# A nanobody against a colicin/pyocin immunity protein

The target was a colicin immunity protein/pyocin immunity protein from Actinomycetes, possibly a single domain of it.

Target sequence: MIESELRARCLELVHMIRSGAGSEEEGDRYFEELQRIKPNPNWADIMFYRFPDLSDEEVVEEGLAYRPMAL

Starting nanobody (VHH): QVQLVETGGGLVQAGGSLRLSCVASGGTISSLAMGWFRQAPGKERDFVAGISPGGTSTYYQDSVKGRFTISRDNAKNTVYLQMNSLKPEDTAVYYCKATWFLRSPGGRFLYVWGRGTLVTVSS

Predicted structure:
């Protein structure tokens, strides 16, 4: 899957999660897919707990930019 | 636990407008995705509109785009659905839904539904 297709899929998943359109089970599956595309411990914080609120596009950009801290 | 109560439903002529309100109690809605669903007689409950926790992103089913507007006022713990240019096909019970992600090592979505408010659009 090319990078632009991956970003588009992440945006779709973020839309579905943050709209609340799906069932609880569907929301869990969307979140699992998002974590498979880009492992990021901060996805939920980015999507639900940021102040000021982010657009879905900003959520995707920040989520995909995550880099584990070097130790 | 958050509890949701919808108001503003009623009977309206086609072409008319209604504004629905969803007031939350037992918790704040500032970290919750909020949405409206509707269920027509004999149909399944369908998504209508959603709004992100801070209101920056909004989402609409295609059949309501341009006619319905979702908004939120986190200080009043309330979500609104402004419904304009109403059609008989919009007749349904409208439900408010809150969705959030519970922070924990397993993480999971939680949500709560309101009781619903009936909207009837006569031709």
């Amino acid at each position: 899957m090319i990078e632009s297709e991956l970003r588009a899929r992440c945006l779709e998943l973020v839309h579905m999660i943050r709209s609340g359109a799906g069932s609880e089970e569907e929301g869990d599956r969307y979140f699992e897919e998002l974590q498979r595309i880009k492992p990021n411990p901060n996805w939920a914080d980015i999507m639900f707990y940021r102040f000021p609120d982010l657009s879905d596009e900003e959520v995707v950009e920040e989520g995909l930019a995550y880099r584990p801290m070097a130790l | 636990q958050v509890q949701l109560v919808e108001t503003g439903g009623g009977l309206v002529q086609a072409g008319g407008s209604l504004r629905l309100s969803c007031v939350a109690s037992g918790g704040t809605i500032s970290s919750l995705a909020m949405g409206w669903f509707r269920q027509a007689p004999g149909k399944e409950r369908d998504f209508v509109a959603g709004i992100s926790p801070g209101g920056t992103s909004t989402y609409y089913q295609d059949s309501v785009k341009g006619r319905f507007t979702i908004s939120r006022d986190n200080a009043k713990n309330t979500v609104y659905l402004q419904m304009n240019s109403l059609k008989p096909e919009d007749t349904a019970v409208y439900y408010c839904k809150a969705t959030w992600f519970l922070r924990s090592p397993g993480g999971r979505f939680l949500y709560v539904w309101g009781r619903g408010t009936l909207v009837t659009v006569s031709s």

Residues are numbered sequentially along each chain, without an antibody numbering scheme. Every structure and every effect on binding described here was computed, and none was measured.

In the starting model, the binder's CDR2 lay along the target's Asp53 to Asp56 and reached Arg18 and Ser19. CDR3 covered a hydrophobic patch formed by target Ile17, Phe31, Ala44 and Phe48, with the acidic Glu24 and Asp45 nearby. Framework residues met the target loop around Ala21. Each variant was made from the working design, the best so far, and replaced it only by coming out ahead.

## Around target Glu24 and Asp53

The first variant combined M34Y and Y111L. Binder Met34, in CDR1, had only grazed target Ser19, while Tyr111, in CDR3, had rested against target Glu24 and hydrogen-bonded to its backbone. The pair came out far behind in the prediction, and no reliable binding pose emerged. Position 34 usually points into a nanobody's core, where tyrosine may have been too bulky, and leucine offers no polar group to Glu24. Either mutation could have been responsible.

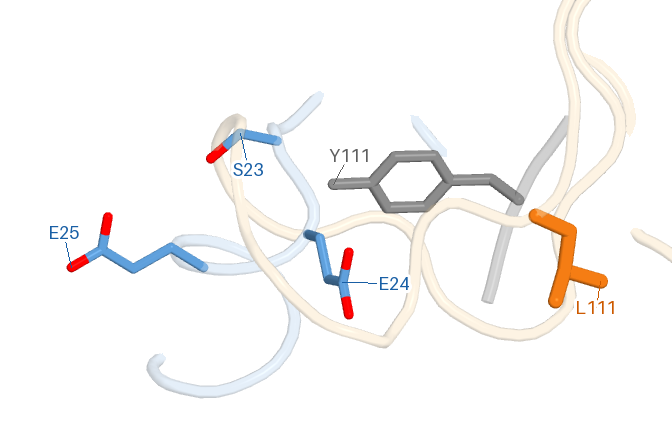
Y111L overlaid on the working design's pose near target Ser23, Glu24 and Glu25, with the old side chain gray, the new one orange and target residues blue. In every panel, a dashed line is a polar contact in that particular model; the description keeps to bonds found in a majority of the models.

S57K changed a CDR2 serine that lay in faint contact with target Arg18, Leu54, Ser55 and Asp56. This variant fell far behind in the prediction. The model could not place it with confidence. Although lysine might pair with Asp56, its long, positive side chain may have been hard to fit so near Arg18.

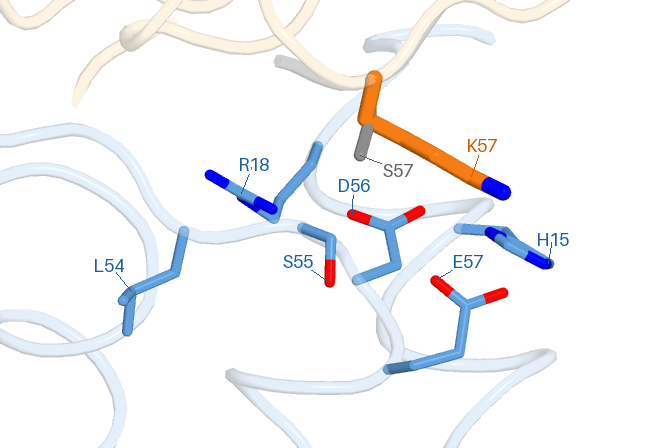
S57K overlaid on the working design's pose, among target His15, Arg18 and Leu54 to Glu57.

T56S and R103Y were made together. Binder Thr56 had hydrogen-bonded to target Asp53 and lain against Asp53, Leu54 and Ser55. Binder Arg103 had formed a salt bridge with target Asp45 and leaned on Tyr49. In the prediction, the variant came out behind. Ser56 still bonded to Asp53 and reached the Leu54 backbone, while Tyr103 touched Ala44 and Tyr49 and bonded to the Asp45 backbone. Losing the charge pair was a plausible cause, though neither mutation was tested alone.

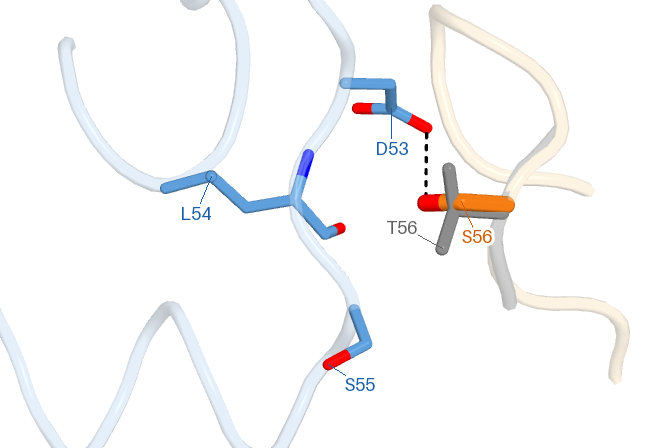
T56S beside target Asp53, Leu54 and Ser55.

## Beside target Ser19

G50Q added a side chain at the base of CDR2, where the glycine had just brushed target Ser19. The prediction put it behind the working design. No dependable pose was found, suggesting that there was too little room for glutamine.

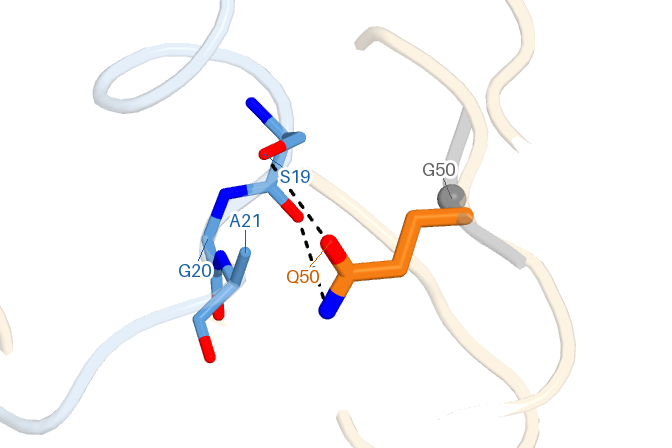
G50Q near target Ser19, Gly20 and Ala21.

G50D placed a shorter, acidic residue at the same glycine next to target Ser19. It came out far behind in the prediction, also without a trustworthy pose. Both results fitted a tight space that favored having no side chain, and burying a charge may have added to the cost.

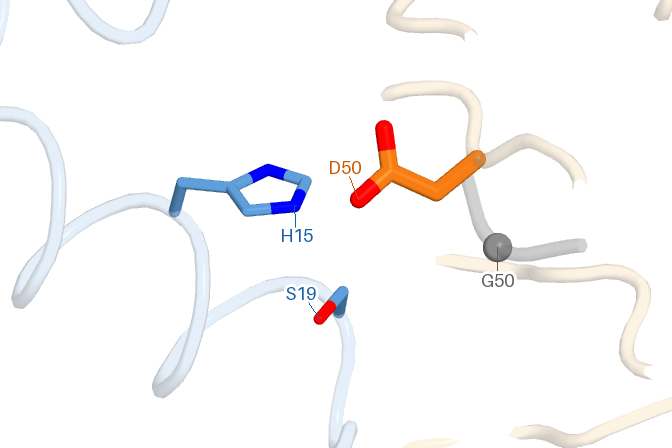
G50D near target His15 and Ser19.

M34S shrank the binder methionine that had grazed target Ser19. This variant landed behind in the prediction. Ser34 made no lasting contact with the target, and binder Phe47 lost its contact with Ser19. Methionine probably supported the binding surface from within, a role that neither a small polar residue nor a bulky ring would be expected to fill well.

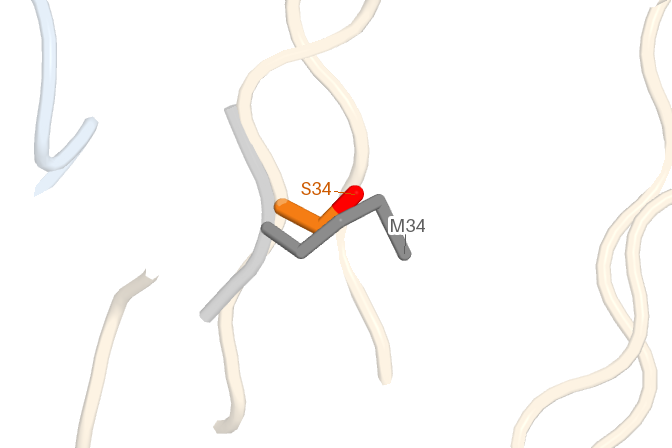
M34S, with no target residue close enough to be drawn.

## The Asp53 loop and the hydrophobic patch

G55M was paired with F109L. The backbone of binder Gly55 had hydrogen-bonded to target Asp53, and binder Phe109 had sat against target Ile17, Phe31 and Phe48. Together the mutations came out behind in the prediction. Met55 hardly reached Asp53, and Leu109 contacted Ile17, Gly27 and Phe48 but missed Phe31. The lost hydrogen bond, the lost aromatic contact or both could have explained the result.

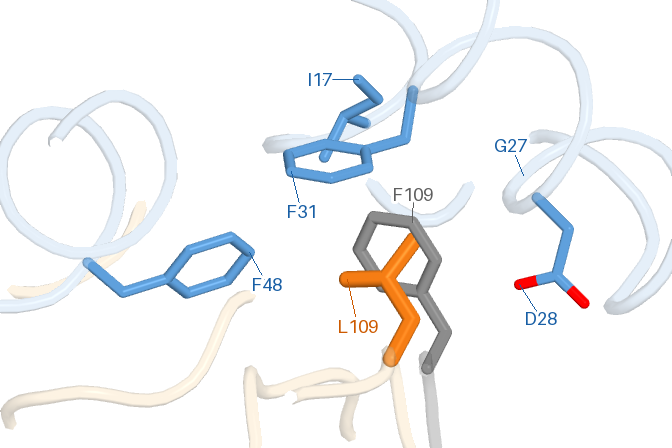
F109L among target Ile17, Gly27, Asp28, Phe31 and Phe48.

T56A removed the hydroxyl and a methyl from the binder threonine that had bonded to target Asp53 and touched Leu54 and Ser55. It came out ahead in the prediction and became the working design. Ala56 simply rested against Ser55, but new hydrogen bonds appeared from the backbone of binder Phe109 to target Asp28 and from that of binder Tyr111 to target Glu24. The smaller residue may have let the nanobody settle differently. This also made it less likely that shrinking position 56 had caused the setback when T56S accompanied R103Y.

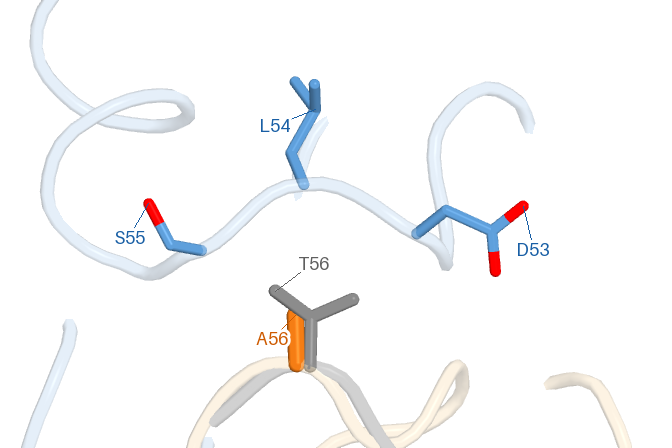
T56A beside target Asp53, Leu54 and Ser55.

A33S and F101Y each added a hydroxyl. Binder Ala33, in CDR1, now only skimmed target Arg18 and Phe48. Binder Phe101, in CDR3, lay against target Phe31, Ala44 and Phe48, with its backbone bonded to Tyr49. The prediction placed the pair ahead, and both mutations were carried forward. Ser33 formed a hydrogen bond to the Arg18 backbone, while Tyr101 kept the phenylalanine's contacts. The new bond was the visible gain, but the credit could not be divided between the mutations.

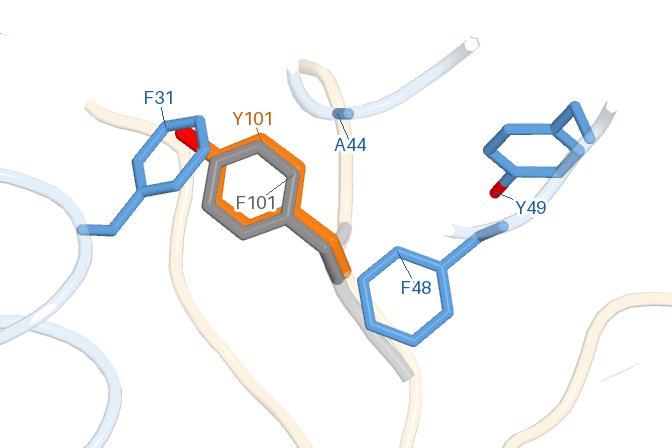
F101Y with target Phe31, Ala44, Phe48 and Tyr49.

F109N replaced the binder ring that by then covered target Ile17, Gly27, Phe31 and Phe48, and whose backbone bonded to Asp28. The variant dropped behind in the prediction. Asn109 kept only the backbone bond. As with leucine earlier, a smaller residue covered less of the patch, which suggested that this position was best filled by a large hydrophobic ring.

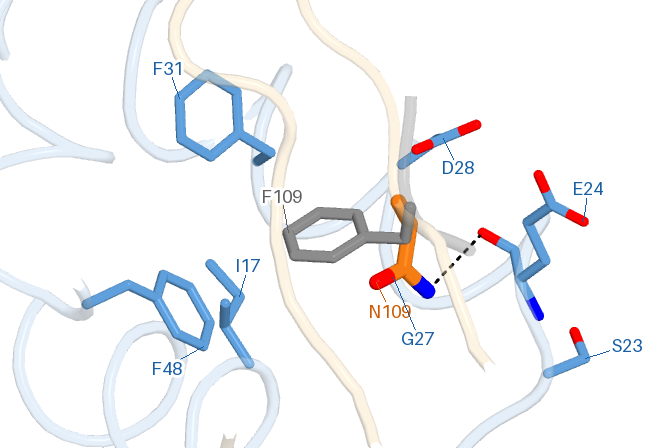
F109N among target residues including Ile17, Asp28, Phe31 and Phe48.

## Along CDR2

I51W enlarged a binder residue that had only marginal contact with target Arg18. It came out far behind in the prediction. Trp51 did little more than graze Arg18 and Ser19. Binder Pro53 gained a contact with Arg18, but binder Ser31, Tyr59 and Tyr101 lost theirs with target Tyr49, Arg18 and Phe31, respectively. Such scattered losses suggested that the large ring had disturbed the way the loops sat.

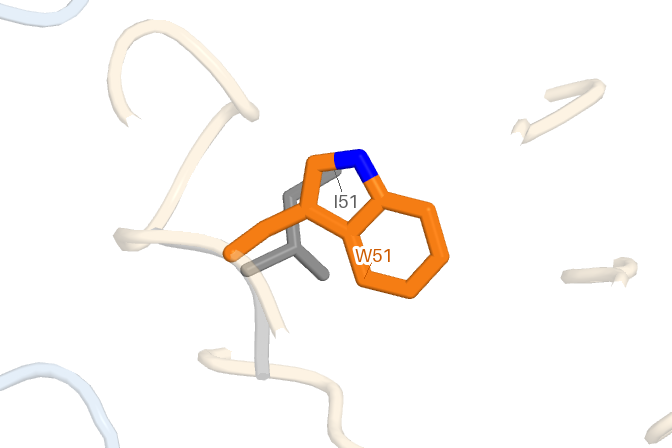
I51W, with no target residue near enough to be drawn.

S52Y altered the binder serine that hydrogen-bonded to target Asp53. The prediction left this variant far behind. It had no well-defined pose, probably because a tyrosine ring could not fit where the small hydroxyl had reached the carboxylate.

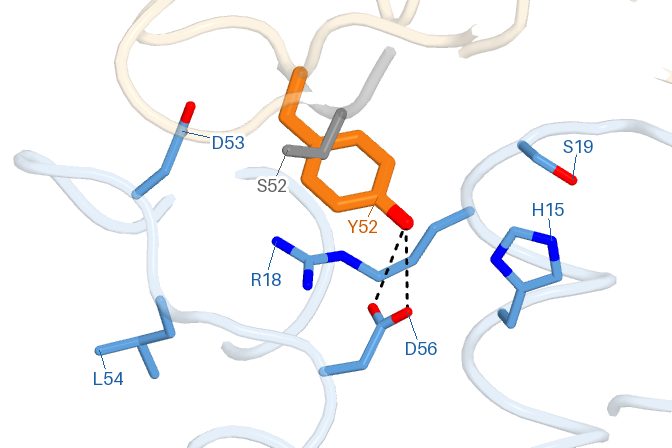
S52Y near target His15, Arg18, Ser19, Asp53, Leu54 and Asp56.

S52D exchanged the same serine, with its bond to target Asp53, for a compact acid. It too came out far behind in the prediction, and its placement was uncertain. Aspartate would lose the donor hydroxyl and bring a negative charge toward target Asp53 and Asp56. Together, these variants pointed to a need for a small, neutral hydrogen-bond donor.

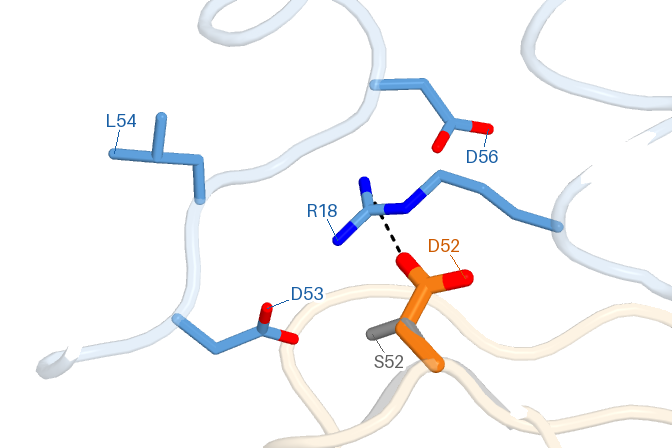
S52D near target Arg18, Asp53, Leu54 and Asp56.

G54I put a branched side chain into the CDR2 turn, where the glycine backbone bonded to target Asp53. The result lay far behind in the prediction. Ile54 retained that bond and added contacts with target Phe51 and Asp53, so the contacts did not explain the loss. The turn may have needed a backbone shape that glycine adopts easily and isoleucine resists.

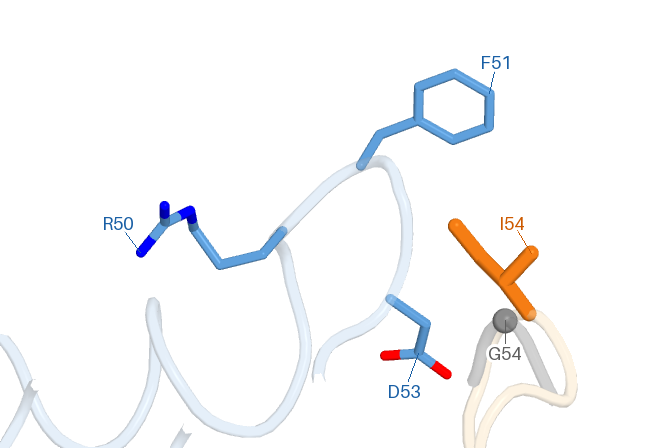
G54I beside target Arg50, Phe51 and Asp53.

S57G and Y59H came as a pair. Binder Ser57 now hydrogen-bonded to both the side chain and the backbone of target Asp56. Binder Tyr59 also bonded to Asp56 and lay across it, His15, Arg18 and Ser19. The variant came out far behind in the prediction. Gly57 scarcely met Asp56, His59 touched only target His15 and Met16, and binder Lys97 lost its bond to the target Gly22 backbone. Releasing Asp56 was the likely cost, with each mutation's share unknown.

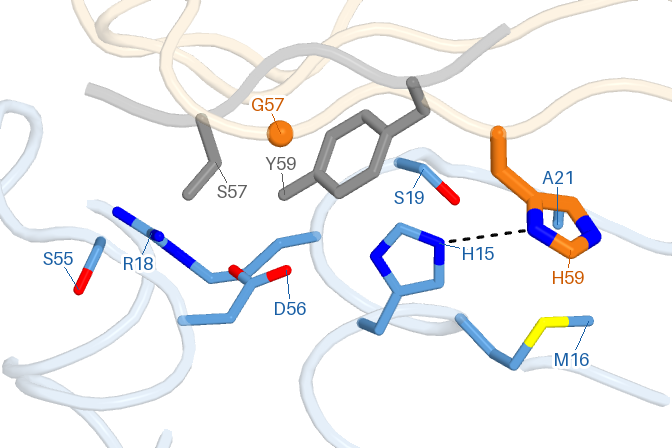
S57G and Y59H near target residues including His15, Met16, Arg18, Ser19 and Asp56.

## The flank of CDR3

G107K changed a binder glycine that had no persistent contact with the target. It came out about level in the prediction and was not kept. Lys107 found no partner either, and binder Tyr59 lost its contact with target His15. The lysine probably faced solvent, gaining little from the target's overall acidity.

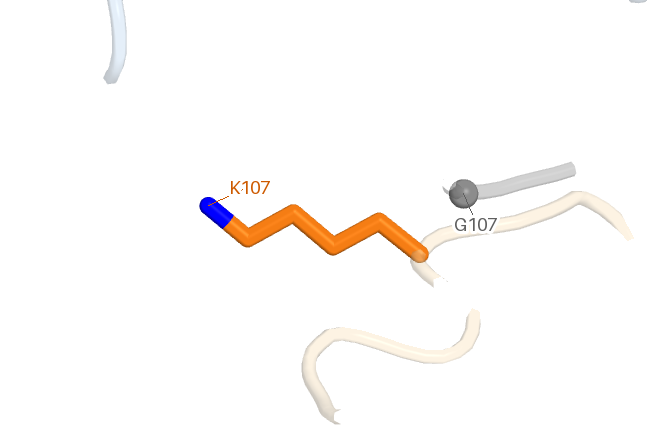
G107K, with no target residue close enough to be drawn.

Y111S replaced the binder tyrosine that at this stage only rested against target Glu24. The variant moved ahead in the prediction and became the working design. Ser111 hydrogen-bonded to Glu24 through both its backbone and its side chain. A short hydroxyl probably suited the carboxylate better than a large ring did. Leucine, tried earlier alongside M34Y, could not have made that side-chain bond.

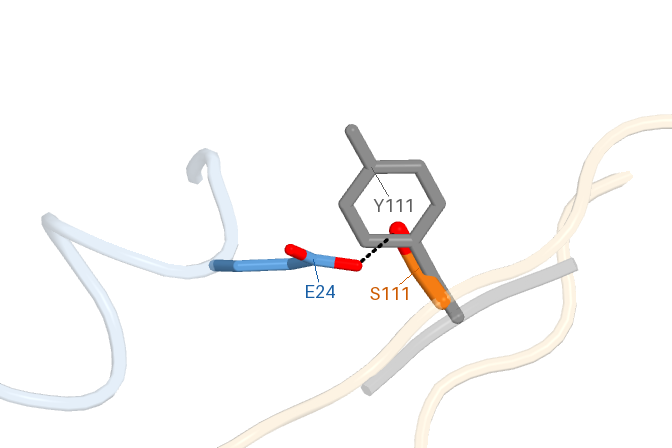
Y111S beside target Glu24.

## What the target favored

The best design carried A33S, T56A, F101Y and Y111S. It came out far ahead of the starting nanobody in the prediction, with a confidently modelled interface.

Final nanobody: QVQLVETGGGLVQAGGSLRLSCVASGGTISSLSMGWFRQAPGKERDFVAGISPGGASTYYQDSVKGRFTISRDNAKNTVYLQMNSLKPEDTAVYYCKATWYLRSPGGRFLSVWGRGTLVTVSS

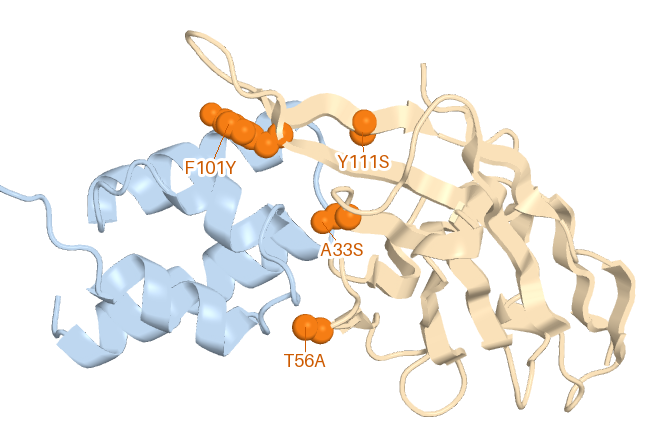
The whole final complex, with the target pale blue, the binder pale orange and the side chains that differ from the start as orange spheres.

The predictions favored aromatic rings at binder positions 101 and 109 over the target's Phe31 and Phe48, and small neutral donors facing its acids: binder Ser52 at target Asp53, Ser57 at Asp56 and Ser111 at Glu24. The backbones of binder Gly54, Gly55 and Ala56 also held Asp53 in the final model, and alanine was preferred to threonine at 56.

Binder Tyr59 spanned target His15, Arg18, Ser19 and Asp56, Ser33 bonded to the Arg18 backbone, and Arg103 paired with Asp45, although none of these was changed in isolation. Binder Phe37, Phe47 and Lys97, never varied, held the target's Ser19 to Gly22 stretch.

The predictions argued against extra bulk at binder positions 50, 51, 52 and 54, acids at 50 or 52, lysine at 57, a small polar residue at 109 and replacing Met34. Overall they favored a compact CDR2 with its glycines intact, an aromatic CDR3, and short hydroxyls placed within reach of the target's carboxylates.